# Substitutions in a nanobody against a Clostridium amidase

The target is N-acetylmuramoyl-L-alanine amidase from Clostridium.

Target sequence: MVILYTNILKIDNACIFIADIKEESNIVIGVPHHTPSGTIKMPCNSHPYSDENAGYIGNYIAEKLKASFLCACNYFIDVNKNHNDNYSDYYTALKKCNPSYLIEIHGHGIEHSGNDIEISSGCKEDEKYALELKESLESIIFRKWNEDREDRDICKIKELKINASFDKIYFKATKSSTIIDKRWSSYHIELPVILRIIPGEKNKLPSCGQKFTEILYEAIKSVC

Starting nanobody, numbered sequentially along the chain: EVQLLESGGGLVQPGGSLRLSCAASGFTFSDYIMSWVRQAPGKGPEWVSGISPSGKYTYYADSVKGRFTISRDNSKNTLYLQMNSLRAEDTAVYYCARFPVGSPSDDYDYRGQGTLVTVSS

Computed backbone of the complex, before any changes:
């Protein structure tokens, strides 16, 4: 297994772990289930469906925050679980970073919850943090919509339903070991296909996905 | 039924102050981003200010920044706009409006009937 920097996200079908560590940062951006476009499954029996292109979103945000970036691409184990205390390279790197905040970027295929974007901090007791990120996101979307009501990307983003209410979301992340770990404050963020994938294109975010990634960066900066 | 009722408008001299209020009912006020929008005679609507559900985030158009302050009281379901250092160009009908995140609507989904602010010597 080889650990490389950001350019590795363009290597199709590689099983790769990426760690870009910023020792002065208290933030880790994690992407445990990345694959390039067109690779809808990972070689991981316990988590076969991938989060196509989530790594590009995470990488952008980490670069803008000057935060550490951990990304598992097309990986053979489910890296954000502890596997009976046999920690993955991803989880081991996360523990070594010992951040104040972990932001994990995930993707979903729609139809499970009636929501387009779901945010969890892993338990009901920490719901207020997920709700705070949702409020920041929606406030930034509102501002950008008022700045340019004819921007088609912001209009698409405005239509997306965001939910962070722990009792009402589907993707609660209660079994995600990295998210429920009490060493850091966590955000588990589930993003829809419309923000991640252009049909027929490889390794490129749709324009609304790029704009949403900028908005998400600003929201994370406001709460972390 | 969603209702938004603006009040507090009137005639004021340049440099003066007014405080607008908007009474909200028919929805969970504390769940929504709220906004003030104004429409001067013969012009299209202009966004003035917005405030997040908790009140933590506030935003202003450049034309009013530093002079106007948006606020809300979720226990009273009321939105406010404190307008200081008023100018003739602030003359408009002021509307309270609800922002529809997660909706296909291409505009605010509800606004009130408005309250007239006239700034004149």
């Amino acid at each position: 297994m080889v650990i490389l920097y950001t350019n590795i996200l363009k290597i199709d079908n590689a099983c790769i772990f990426i760690a870009d560590i910023k020792e002065e940062s208290n933030i880790v951006i994690g992407v445990p289930h990345h694959t390039p476009s067109g690779t809808i499954k990972m070689p991981c029996n316990s988590h076969p469906y991938s989060d196509e292109n989530a790594g590009y979103i995470g990488n952008y945000i980490a670069e803008k925050l000057k935060a550490s970036f951990l990304c598992a691409c097309n990986y053979f184990i489910d890296v954000n679980k502890n596997h009976n205390d046999n920690y993955s390279d991803y989880y081991t790197a996360l523990k070594k970073c010992n951040p104040s905040y972990l932001i994990e970027i995930h993707g979903h295929g729609i139809e499970h919850s009636g929501n387009d974007i779901e945010i969890s901090s892993g338990c009901k007791e920490d719901e207020k943090y997920a709700l705070e990120l949702k409020e920041s996101l929606e406030s930034i979307i509102f501002r950008k919509w008022n700045e340019d009501r004819e921007d088609r990307d912001i209009c698409k983003i405005k239509e997306l339903k965001i939910n962070a209410s722990f009792d009402k979301i589907y993707f609660k992340a209660t079994k995600s070991s990295t998210i429920i770990d009490k060493r850091w404050s966590s955000y588990h963020i589930e993003l829809p296909v419309i923000l991640r994938i252009i049909p027929g294109e490889k390794n490129k975010l749709p324009s609304c996905g790029q704009k949403f990634t900028e908005i998400l960066y600003e929201a994370i900066k406001s709460v972390c | 039924e969603v209702q938004l009722l603006e009040s507090g408008g009137g005639l004021v001299q340049p440099g003066g102050s007014l405080r607008l209020s908007c009474a909200a009912s028919g929805f969970t006020f504390s769940d929504y981003i709220m906004s003030w929008v104004r429409q001067a005679p013969g012009k299209g609507p202009e966004w003035v200010s917005g405030i997040s559900p908790s009140g933590k985030y506030t935003y202003y158009a450049d034309s009013v920044k530093g002079r106007f302050t948006i606020s809300r009281d979720n226990s009273k379901n009321t939105l406010y706009l404190q307008m200081n250092s008023l100018r003739a160009e602030d003359t408009a009908v002021y509307y309270c409006a609800r922002f529809p995140v997660g909706s296909p609507s291409d505009d605010y989904d509800y606004r009130g009937q408005g309250t007239l602010v006239t700034v004149s010597s």

All structures and outcomes here are computed predictions, with nothing measured in a lab.

1. What does V101L do in the binder's CDR3? It is predicted to make binding tighter. Valine rests against target E138, while the longer leucine also reaches I141 and K158. The gain probably comes from covering more nonpolar surface, which the stems of glutamate and lysine offer as well as isoleucine. This design becomes the parent, the best so far and the basis for the next step.

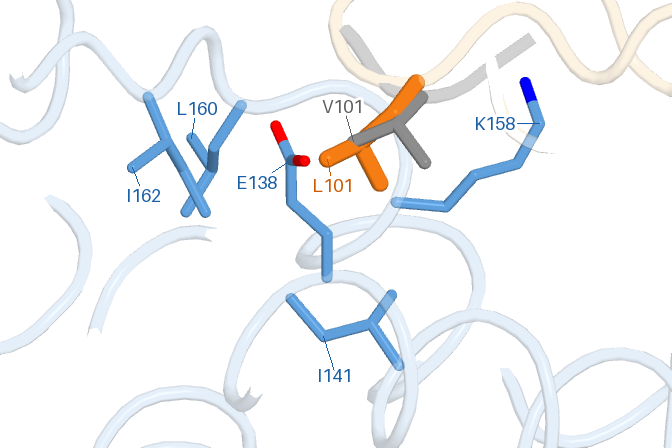
V101L is shown with target E138, I141, K158, L160 and I162, with the old side chain gray, the new one orange and target residues blue. Each close-up shows one of several predicted models, with close polar atoms joined by dashes; only those that persist from model to model count as bonds in the text.

2. How does K56Q/P100R, spanning CDR2 and CDR3, compare with the parent? The pair is expected to help, and both substitutions are carried forward. Before and after, binder position 56 only grazes target E135, and position 100 only grazes target K158. Binder S103 even loses its backbone hydrogen bond to K158, and binder D107 its salt bridge to target R149. The contacts do not explain the gain, and neither substitution can take the credit alone.

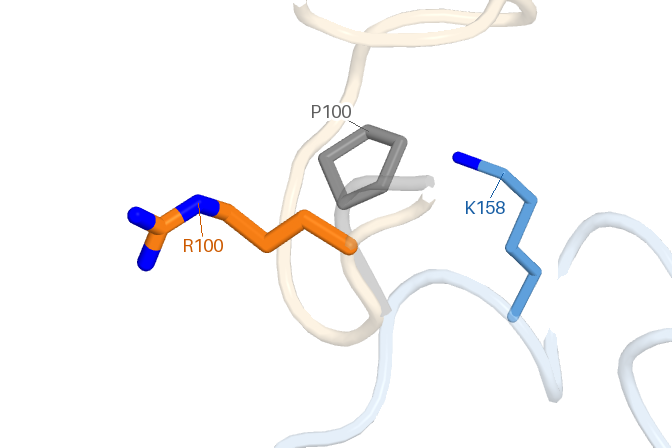
P100R is shown beside target K158.

3. What happens with G50R/Y57D in CDR2? The variant is predicted to bind far worse. In the parent, binder G50 sits at the edge of target F142, while binder Y57 lies across target E135, S136 and S139 and hydrogen-bonds to S222. The variant cannot be placed reliably, so its contacts are unknown. Arginine may crowd F142, and aspartate may be repelled by E135. The parent stays.

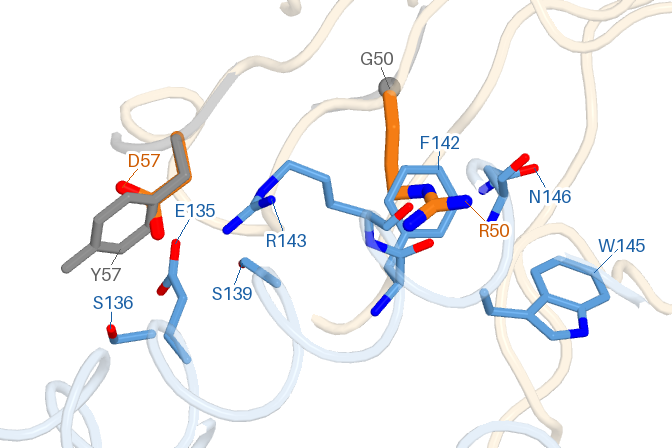
G50R/Y57D is laid onto the parent's pose, near target E135, S136, S139 and F142.

4. How does S54Y/S103R, which enlarges two serines, fare? Binding is predicted to be much weaker, so the pair is dropped. Binder Y54 keeps the backbone hydrogen bond to target E135 but trades serine's side-chain bond for packing. In CDR3, S103 brushes target K158 and E159, whereas R103 brushes only E159. Losing a small hydroxyl donor beside the E135 carboxylate may be costly, although the two effects cannot be separated. A new hydrogen bond from binder Y108 to target R149 does not make up the difference.

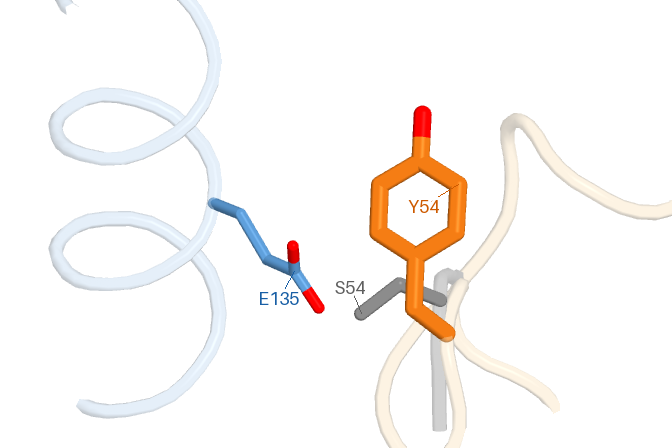
S54Y is shown beside target E135.

5. What is the effect of R100Q on its own? It is expected to hurt greatly, and R100 is retained. Arginine has only marginal contact with target K158, and glutamine has no consistent partner. Elsewhere, binder S35 and Y108 come away from target F142, and binder Y57 loses its bond to target S222, while binder Y59 and S103 gain hydrogen bonds. Arginine may therefore act indirectly, through loop shape or attraction to nearby acidic residues.

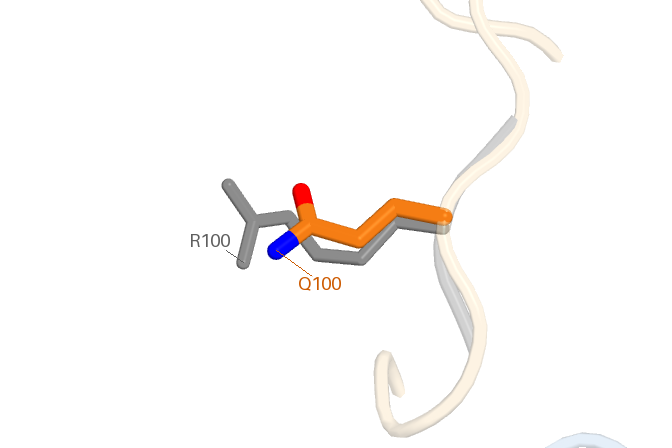
R100Q is shown with no target residue near enough to draw.

6. What follows from G50L/L101V? This design is predicted to bind much more weakly and is set aside. Binder L50 presses against target F142 and R143, where glycine hardly reached F142. Binder V101 meets target E138 and F142, giving up leucine's contacts with I141, K158 and I162. The nanobody shifts, and its S35 and W47 leave F142 while its Y57 leaves target S139. A plausible reading is that bulk at position 50 pushes the binder out of its seat.

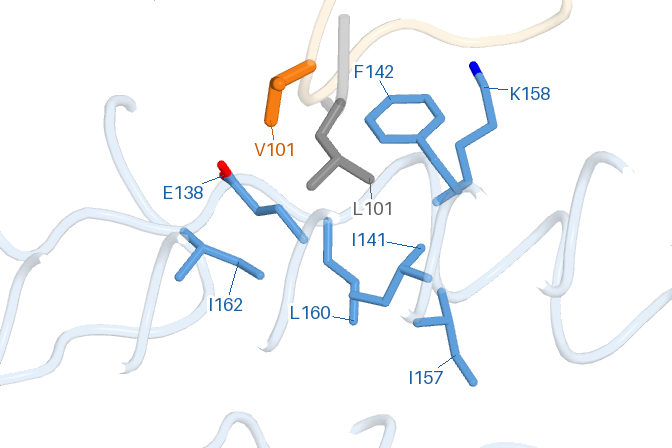
L101V is shown among target residues including E138, I141, F142, K158 and I162.

7. How does the aromatic-to-aliphatic swap F99I/Y108L in CDR3 turn out? It is predicted to bind far worse than the parent, which stays. Both new side chains still touch target F142 and W145, but binder I99 no longer reaches target K158, and binder L108 cannot make tyrosine's hydrogen bond to target N146. Binder I33 and S35 also lose their packing against target E138 and F142, respectively. Broad rings seem to fit this aromatic stretch of helix better than smaller, branched side chains.

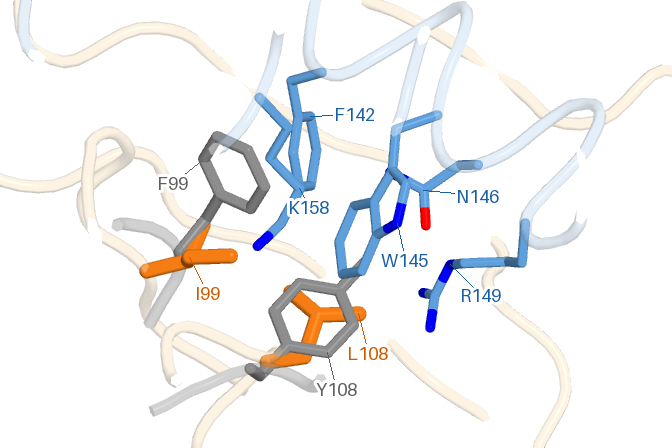
F99I/Y108L is shown with target F142, W145, N146, R149 and K158.

8. What does L101F/D107E do to the design? Together these substitutions are expected to hurt badly, and neither is kept. Binder F101 retains target E138, I141 and K158 but misses I162. Binder D107 lies at the fringe of target W145, R149 and K158, while E107 finds no lasting contact. Binder I33 and S35 again lose their packing, and Y57 its bond to target S222. Each substitution preserves hydrophobicity or charge, which suggests that size and shape are at issue.

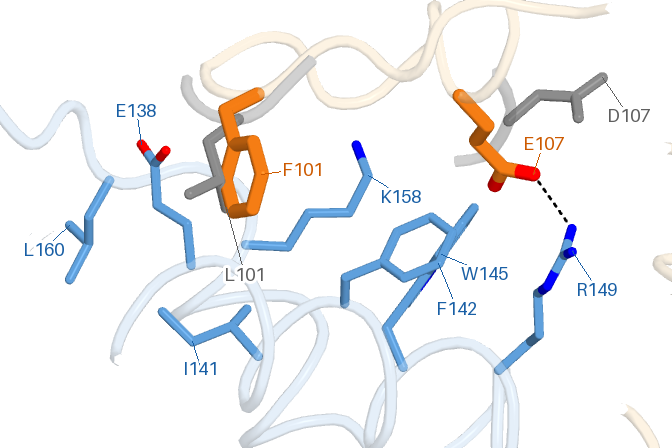
L101F/D107E is shown with target residues including E138, I141, W145, R149 and K158.

9. Where does Y59Q/G102K lead? The prediction is much weaker binding, so the parent is unchanged. Binder Q59 forms hydrogen bonds to target S139 and R143 but gives up tyrosine's contact with F142. Binder K102 lies against target L160 and K161, without the backbone-to-backbone hydrogen bond that glycine makes to K158. Binder Y57 also loses target S139 and S222. The new contacts apparently cannot replace the lost ring packing and backbone pairing.

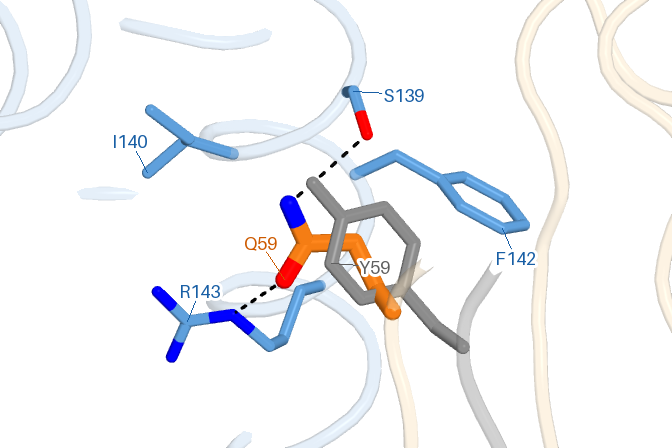
Y59Q is shown with target S139, I140, F142 and R143.

10. How does Y57F/G102R compare? It is predicted to bind much worse and is not carried forward. Lacking the hydroxyl, binder F57 cannot bond to target S222, and it keeps E135 and S136 but loses S139. Binder R102, like lysine before it, rests on target L160 and K161 and loses the backbone pairing with K158. That recurring loss suggests glycine lets the loop approach closely, although neither step isolates position 102.

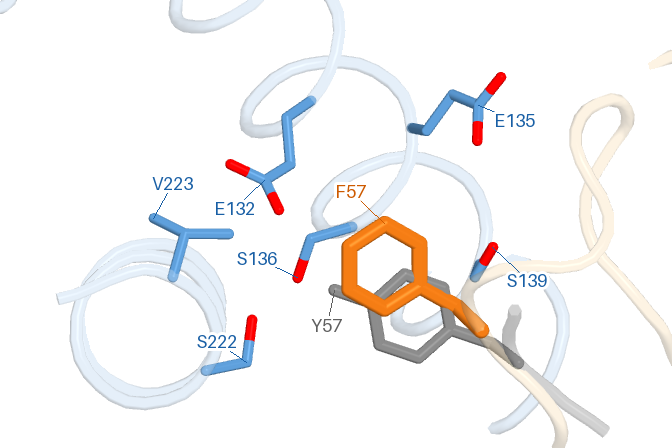
Y57F is shown with target residues including E135, S136, S139 and S222.

11. What comes of G50E/F99Y? The pair is expected to hurt severely, and the parent stands. Binder G50 borders target F142, and binder F99 nestles against target F142, W145 and K158, but the variant has no dependable pose for comparison. A carboxylate and an added hydroxyl may fit poorly beside these rings. Every replacement of G50 has accompanied a large predicted loss, though always alongside another substitution.

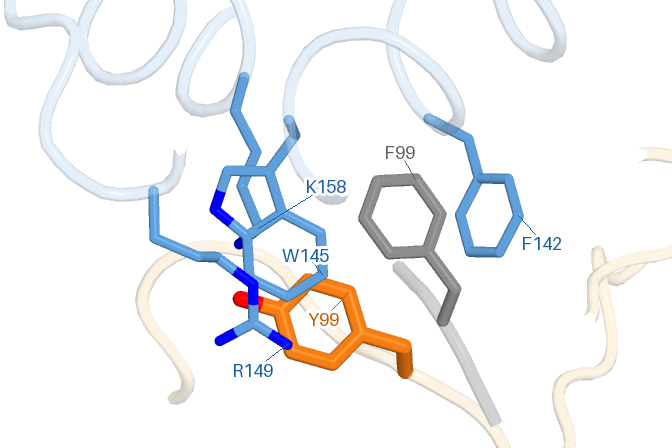
F99Y is laid onto the parent's pose, with target F142, W145, R149 and K158.

12. What happens with G55L/S103T? This variant is predicted to bind more tightly and becomes the parent. Binder position 55 only skims target E135, whether glycine or leucine. Where S103 made glancing contact, binder T103 hydrogen-bonds to target K158 through both backbone and side chain, and binder D107 gains a backbone bond to the same lysine. Branched threonine may steady the loop around K158, but a contribution from L55 cannot be excluded.

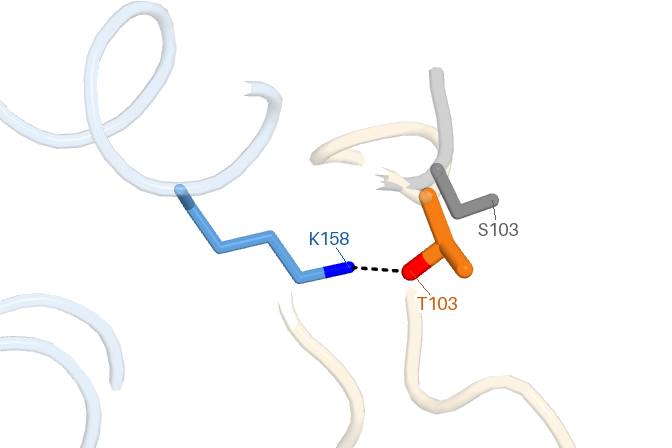
S103T is shown beside target K158.

13. What does L101V do by itself in this parent? Predicted binding is about the same, so L101 stays. Valine keeps target E138, I141 and I162 and loses only K158. It reaches more here than in the starting design, perhaps because the surrounding loop now positions it better, which would explain why leucine's advantage in step 1 has faded. The result also points toward G50L as the main cost in step 6, although that parent was different.

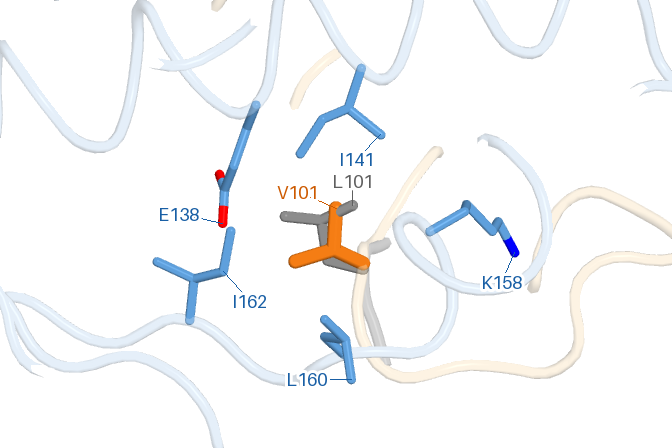
L101V is shown with target E138, I141, K158, L160 and I162.

14. How does Y59L/L101D fare? It is predicted to bind far more weakly and is discarded. In the parent, binder Y59 covers target S139, F142 and R143, and binder L101 sits among target E138, I141, K158 and I162. No trustworthy arrangement emerges for the variant. Aspartate would bring negative charge beside E138 and the isoleucines, and leucine would remove a ring from F142, so either could contribute.

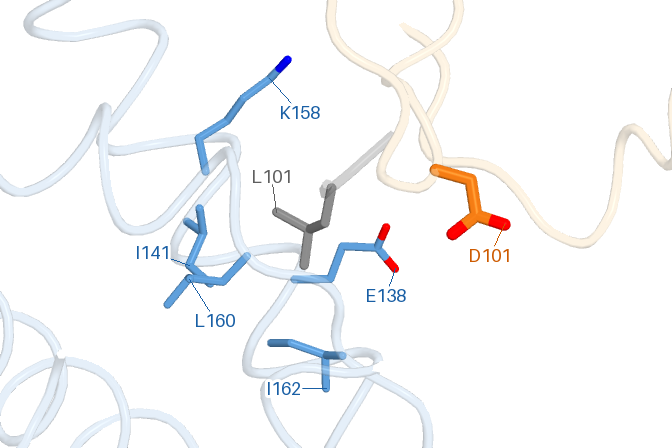
L101D is laid onto the parent's pose, with target E138, I141, K158, L160 and I162.

The best design overall comes from step 12 and carries G55L/K56Q/P100R/V101L/S103T. It is predicted to bind far better than the starting nanobody, and its interface is modelled with confidence.

Final sequence: EVQLLESGGGLVQPGGSLRLSCAASGFTFSDYIMSWVRQAPGKGPEWVSGISPSLQYTYYADSVKGRFTISRDNSKNTLYLQMNSLRAEDTAVYYCARFRLGTPSDDYDYRGQGTLVTVSS

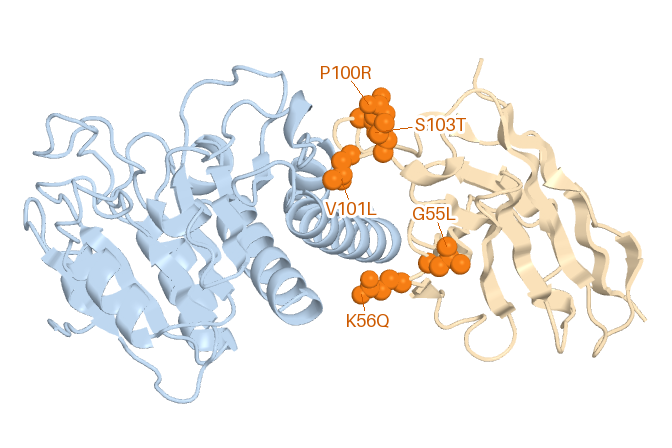
The whole final complex is shown with the target pale blue, the binder pale orange and side chains that differ from the start as orange spheres.

The predictions favor a binder that covers the target's helical face around F142 and W145 with aromatic side chains. Binder W47, Y59, F99 and Y108 do this, supported by I33 and S35. Toward target E135, they favor small hydrogen-bond donors, binder S52 and S54, with a tyrosine at 57 that reaches target S222. Binder position 101 suits an aliphatic residue, leucine or valine in the final setting, against target I141 and I162.

Around target K158, the favored CDR3 offers backbone hydrogen bonds, with glycine at 102 and threonine at 103, while binder D107 pairs with target R149. Arginine is strongly preferred to glutamine at binder position 100 despite little direct contact. The predictions argue against bulk at binder positions 50 and 102, phenylalanine or negative charge at 101, and removal of the interface's aromatic rings, though each of these cautions rests on paired substitutions.